# Nanobody edits at the interface with ribosomal protein uS19c

The target is the eukaryotic small ribosomal subunit protein uS19c.

Target sequence: MSRSVWKGPFVDFGLLRSVVKNQKKPSKDPLKIYSRRSLILPEFVGLEVEIHNGKNFQKLLVKEEMIGHYFGEFAPTRKLFVPKEKKKNKGKK

Starting nanobody, numbered sequentially along the chain: QVKLEESGGGSVQAGGSLRLSCAASGHGFFFLRMGWFRQVPGKEREGVARINLLNGRTWYADSVRDRFTISQDNAKNTVYLQMNSLKLEDTAIYYCTLRAIRESPSNEFLKVWGQGTQVTVSS

In silico complex, binder last:
Amino acid sequence: MSRSVWKGPFVDFGLLRSVVKNQKKPSKDPLKIYSRRSLILPEFVGLEVEIHNGKNFQKLLVKEEMIGHYFGEFAPTRKLFVPKEKKKNKGKK
Amino acid sequence: QVKLEESGGGSVQAGGSLRLSCAASGHGFFFLRMGWFRQVPGKEREGVARINLLNGRTWYADSVRDRFTISQDNAKNTVYLQMNSLKLEDTAIYYCTLRAIRESPSNEFLKVWGQGTQVTVSS
Repeated sequence: MSRSVWKGPFVDFGLLRSVVKNQKKPSKDPLKIYSRRSLILPEFVGLEVEIHNGKNFQKLLVKEEMIGHYFGEFAPTRKLFVPKEKKKNKGKK
Repeated sequence: QVKLEESGGGSVQAGGSLRLSCAASGHGFFFLRMGWFRQVPGKEREGVARINLLNGRTWYADSVRDRFTISQDNAKNTVYLQMNSLKLEDTAIYYCTLRAIRESPSNEFLKVWGQGTQVTVSS
């Protein structure tokens, strides 16, 4: 028996528990994800999730291209009130 | 510590069936995926089948699709490979594999290979 061990990027244990629990339920609702900083593992491909962006949930089907990225990358935070153009910091020092 | 216990295997005539099993144990780990690779001596290991323990999705190599079935036991952390319609080309050492992550702040990822189980198909 052989094994490889390495330290990897962050994956929240609450997220992992939610995924396991969701597997056992006859639920059709996407899994809500609050851990924006968790790595997307290969084993997450095919999950339908809703990722919190600080305000709302963004729906996502986890695809193979997303492996190795973080959940937060696919649920950008939105400014509720974006300043008008003339108020951008570009004109100030 | 994580351990893999492999069983099943042996010799069978072409067209016959065998069932492999692999039980994973270990405190403080999330088990993510289990499956089998096989190796003919002198050749590279090749993937045979795997099952995602989080959602039950399976994958099969083209050479075994429709003949092999991987499944998981609701008794936990045990997977089975049902091998039907065995061919001479299926003769190999079959290695159980496990992907896991340690329940700790250290974010340790783990890949474990079993010791291997001989499967021999004769004409």

All structures and binding outcomes here are computed predictions, not measurements.

## CDR3 and the target's N-terminal strand

The first mutant combines S104T and L110G in CDR3. In the starting design, which serves as the reference, S104 grazes target F13 and L110 rests against target R3 and V5. Once both edits are introduced, the nanobody becomes a weaker predicted binder. Neither new residue holds a steady contact, and binder F109 loses its backbone hydrogen bond and packing with target W6. Flexible glycine may loosen this strand pairing, although the edits are not tested separately.

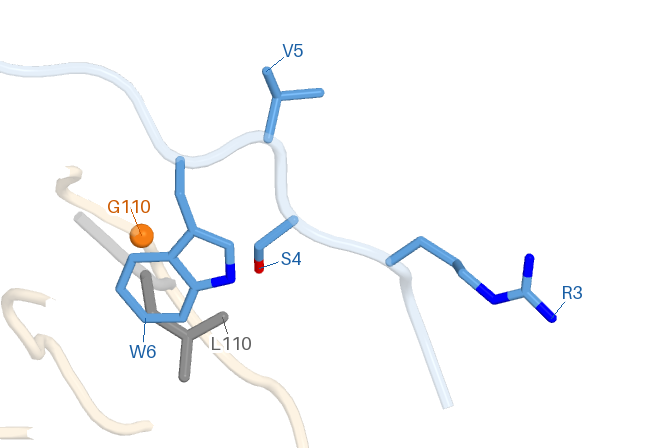
L110G beside target R3, S4, V5 and W6, with the old side chain gray, the new one orange and target residues blue. In every panel, a dashed line is a polar contact in that particular model; the discussion ignores those that don't recur across predictions.

## Contacts with target E43

R99P replaces a CDR3 arginine that packs against target E43 and forms a salt bridge with it. Relative to the reference, the mutant is predicted to be a far poorer binder. No reliable bound structure emerges. Proline removes the charge, but its ring and missing backbone NH may also distort the base of the loop.

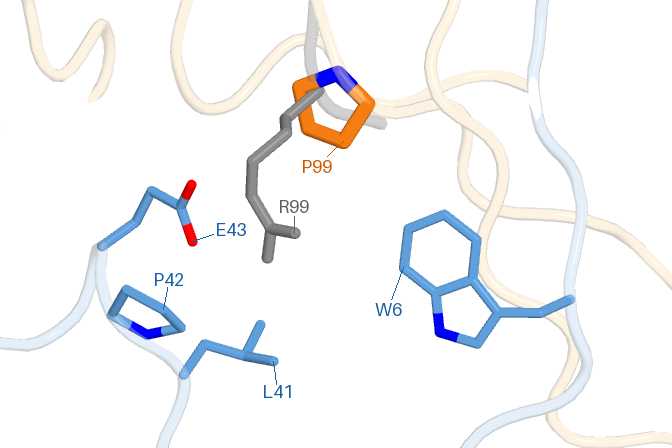
R99P laid onto the reference pose, near target W6, L41, P42 and E43.

L32Y changes a CDR1 leucine that also lies against target E43. This edit greatly weakens the computed interaction. The mutant's placement is uncertain, and a plausible cause is that the aromatic ring is too bulky here.

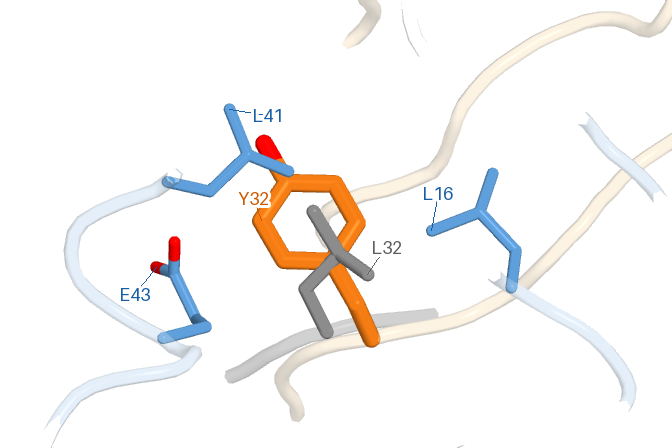
L32Y with target L16, L41 and E43.

R33Y alters the adjacent arginine, which packs on target E43 and makes another salt bridge to it. The expectation is much weaker binding. There is no trustworthy pose to inspect, but neutral tyrosine cannot replace the charge pairing, which probably matters.

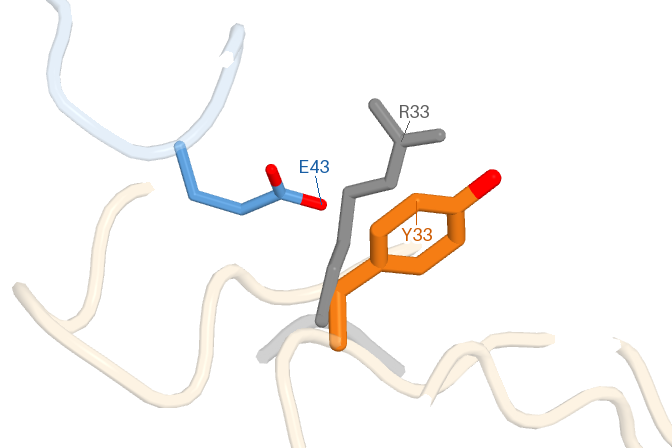
R33Y with target E43.

## Loop contacts across the interface

P105I and N107S are paired in CDR3. P105 only brushes target F13, while N107 makes a backbone hydrogen bond with target G8 and touches P9. The mutant is predicted to be about as able to bind as the reference, which is retained. I105 finds no stable partner. S107 keeps the G8 bond and adds hydrogen bonds to the backbone of target P9 and V11, with no evident net benefit.

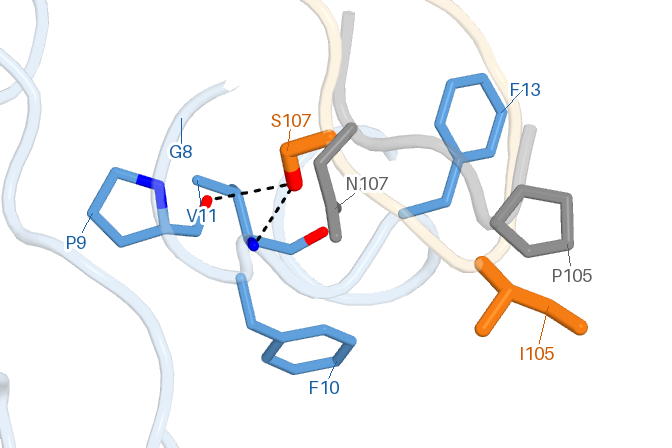
N107S and P105I with target G8, P9, F10, V11 and F13.

R57K exchanges a CDR2 arginine that hydrogen-bonds to the backbone of target V45. With lysine in place, modelled binding is neither appreciably tighter nor weaker, and the reference stands. K57 has no lasting contact, suggesting that the original bond contributes little.

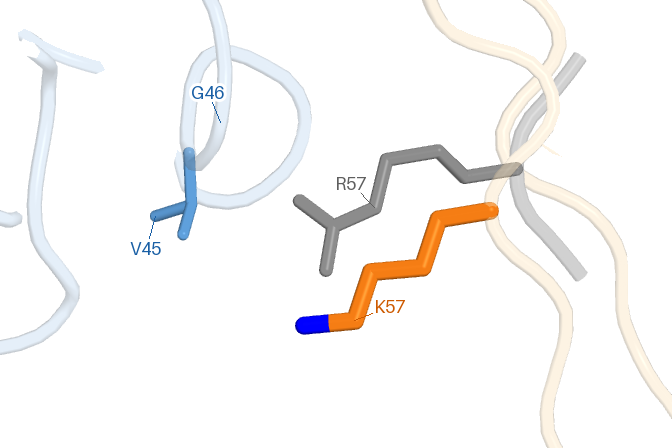
R57K with target V45 and G46.

Another mutant joins L32Y to N55A. L32 contacts target E43, and N55 in CDR2 lightly touches target Q23, E43, V45 and L47. Compared with the reference, the pair gives a poorer predicted binder. The pose is again unreliable. The loss is smaller than with L32Y alone, for reasons the contacts cannot show.

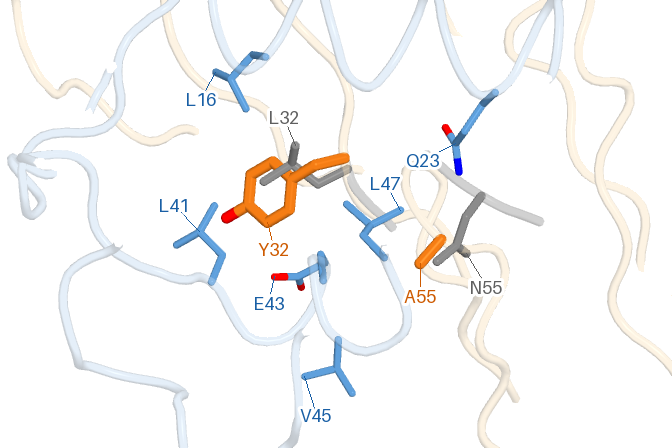
N55A and L32Y with target L16, Q23, L41, E43, V45 and L47.

N52S is next combined with N107G. N52 in CDR2 packs on target E43 and hydrogen-bonds to its backbone, while N107 contacts target G8 and P9. Together the edits sharply weaken the predicted interaction, leaving no credible complex. Glycine might make CDR3 too mobile, but this mutant alone cannot assign the cause.

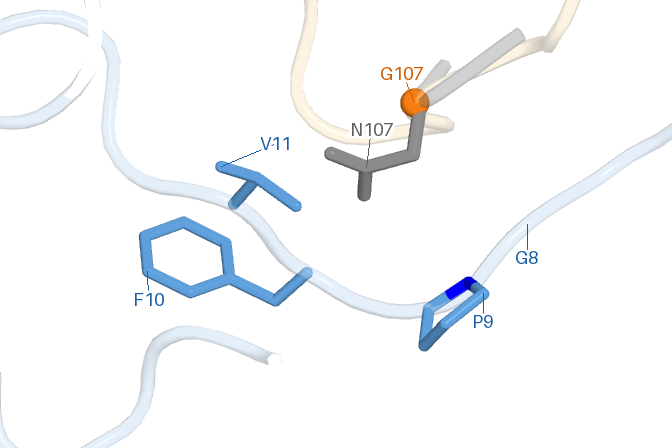
N107G with target G8, P9, F10 and V11.

N52K and N55S change both the asparagine bonded to target E43 and its loosely engaged CDR2 neighbour. Binding is expected to be essentially unchanged, and neither edit is kept. K52 still packs on E43 but bonds to the backbone of target P42. S55 bonds to the backbone of target V45 and touches G46 and L47. Lost packing by binder I101 and L110 may offset these additions.

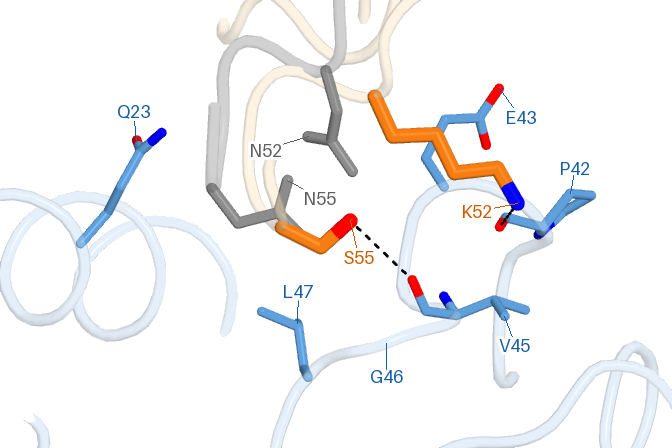
N55S and N52K with target Q23, P42, E43, V45, G46 and L47.

L32F and L110I replace the leucines that meet target E43 and target R3 and V5, respectively. This mutant is predicted to be far less able to bind, and its position on the target is unresolved. The result fits an intolerance of aromatic rings at position 32, though L110I may contribute.

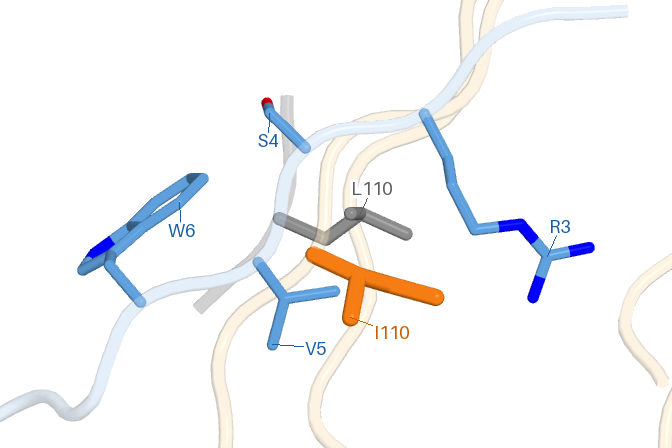
L110I with target R3, S4, V5 and W6.

N107V places a branched, nonpolar side chain where asparagine meets target G8 and P9. Once it is introduced, computed binding stays about level, so the reference remains. V107 loses the P9 contact but preserves the G8 bond. That backbone bond does not require asparagine, which may explain why both valine and serine are tolerated.

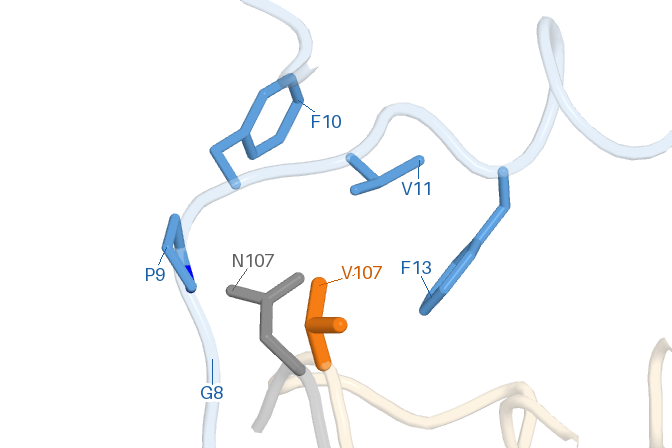
N107V with target G8, P9, F10, V11 and F13.

## The E43 region and the CDR3 strand

N52S by itself shortens the side chain that packs on target E43 and bonds to its backbone. Relative to the reference, it makes a better predicted binder and becomes the new reference. S52 keeps both interactions, while binder I101 and L110 lose some packing, so the contacts do not explain the gain. The earlier loss with N52S and N107G now points to the glycine, alone or in combination.

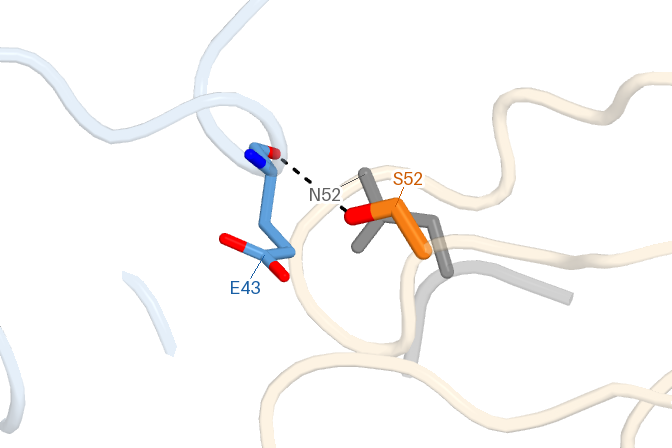
N52S with target E43.

N55T and K111D follow. In the current reference, N55 bonds to the backbone of target V45 and touches L47, while K111 pairs backbones with target S4 and lies against W6. The edits strengthen the modelled interaction, and both are carried forward. T55 retains those contacts and adds target F44, plausibly through its methyl group. D111 keeps the S4 pairing and hydrogen-bonds to W6, and its negative charge may suit this basic stretch of the target. Neither edit can be credited alone. Binder R99 now packs on W6 and loses its E43 salt bridge, so that bridge appears dispensable.

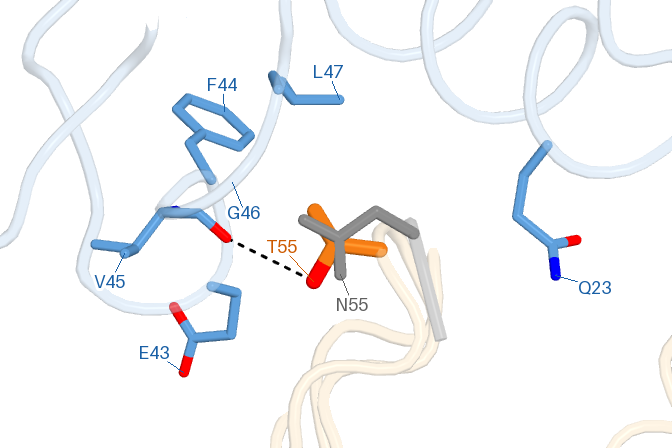
N55T with target Q23, E43, F44, V45, G46 and L47.

L32S puts a small polar residue in place of the leucine against target E43. The expected effect is weaker binding, and leucine stays. S32 still touches E43 and even gains a hydrogen bond to it, which apparently does not compensate for the lost nonpolar surface.

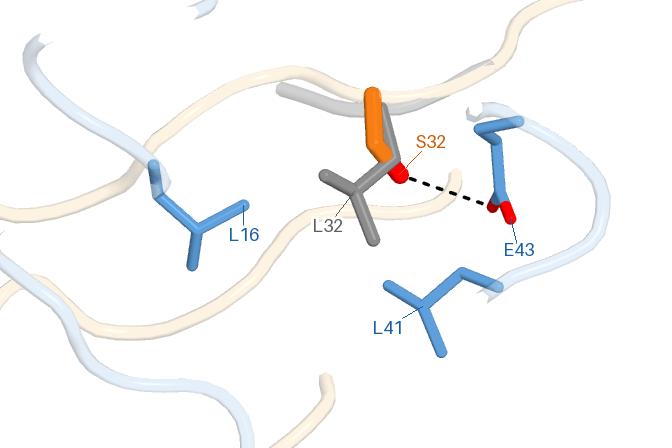
L32S with target L16, L41 and E43.

L32I is paired with R102I. L32 rests on target E43, whereas R102 in CDR3 has no consistent partner. This mutant is predicted to be better able to bind and becomes the reference. I32 preserves the E43 packing, I102 reaches target V5, and binder E103 regains a salt bridge with target R17. Added hydrophobic contact and less positive charge near a basic target could both help, but the edits' separate effects are unknown.

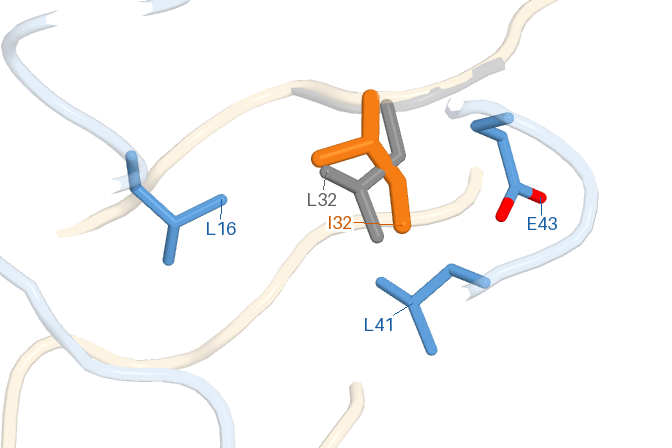
L32I with target L16, L41 and E43.

L54Y and R99Y replace the CDR2 leucine lying against target V19, E43 and F44 and the arginine now resting on target W6. With both tyrosines, the nanobody becomes a much weaker predicted binder, and the reference is retained. No dependable pose results. Either ring could crowd the interface.

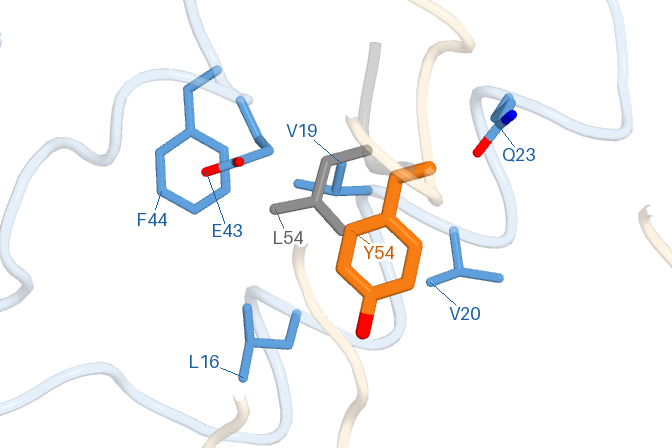
L54Y with target L16, V19, V20, Q23, E43 and F44.

## The complete interface

The best design carries L32I, N52S, N55T, R102I and K111D. It is predicted to bind far better than the starting nanobody, with a confidently modelled interface.

Final sequence: QVKLEESGGGSVQAGGSLRLSCAASGHGFFFIRMGWFRQVPGKEREGVARISLLTGRTWYADSVRDRFTISQDNAKNTVYLQMNSLKLEDTAIYYCTLRAIIESPSNEFLDVWGQGTQVTVSS

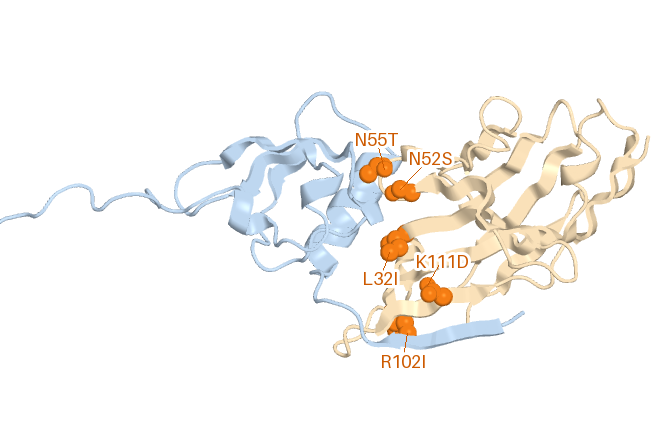
The final complex, with the target pale blue, the binder pale orange and side chains that differ from the start as orange spheres.

The predictions favor a binder that pairs with the target's N-terminal strand and adjoining loop, through backbone bonds from N107, F109, D111 and W113 to target G8, W6, S4 and S2. Along this stretch they favor leucine at 110 and, within paired edits, aspartate at 111 and isoleucine at 102. Binder F30 and I101 cover the target helix around L16, and E103 pairs with target R17.

Around target E43 and F44, the favored binder has arginine at 33, a medium-sized aliphatic residue at 32, serine at 52, leucine at 54 and threonine at 55. Arginine at 99 is worth keeping even without its salt bridge. The predictions disfavor aromatics or serine at 32, tyrosine at 33 and proline at 99. With less certainty, because the edits come in pairs, they also argue against glycine at 107 or 110 and tyrosine at 54 or 99.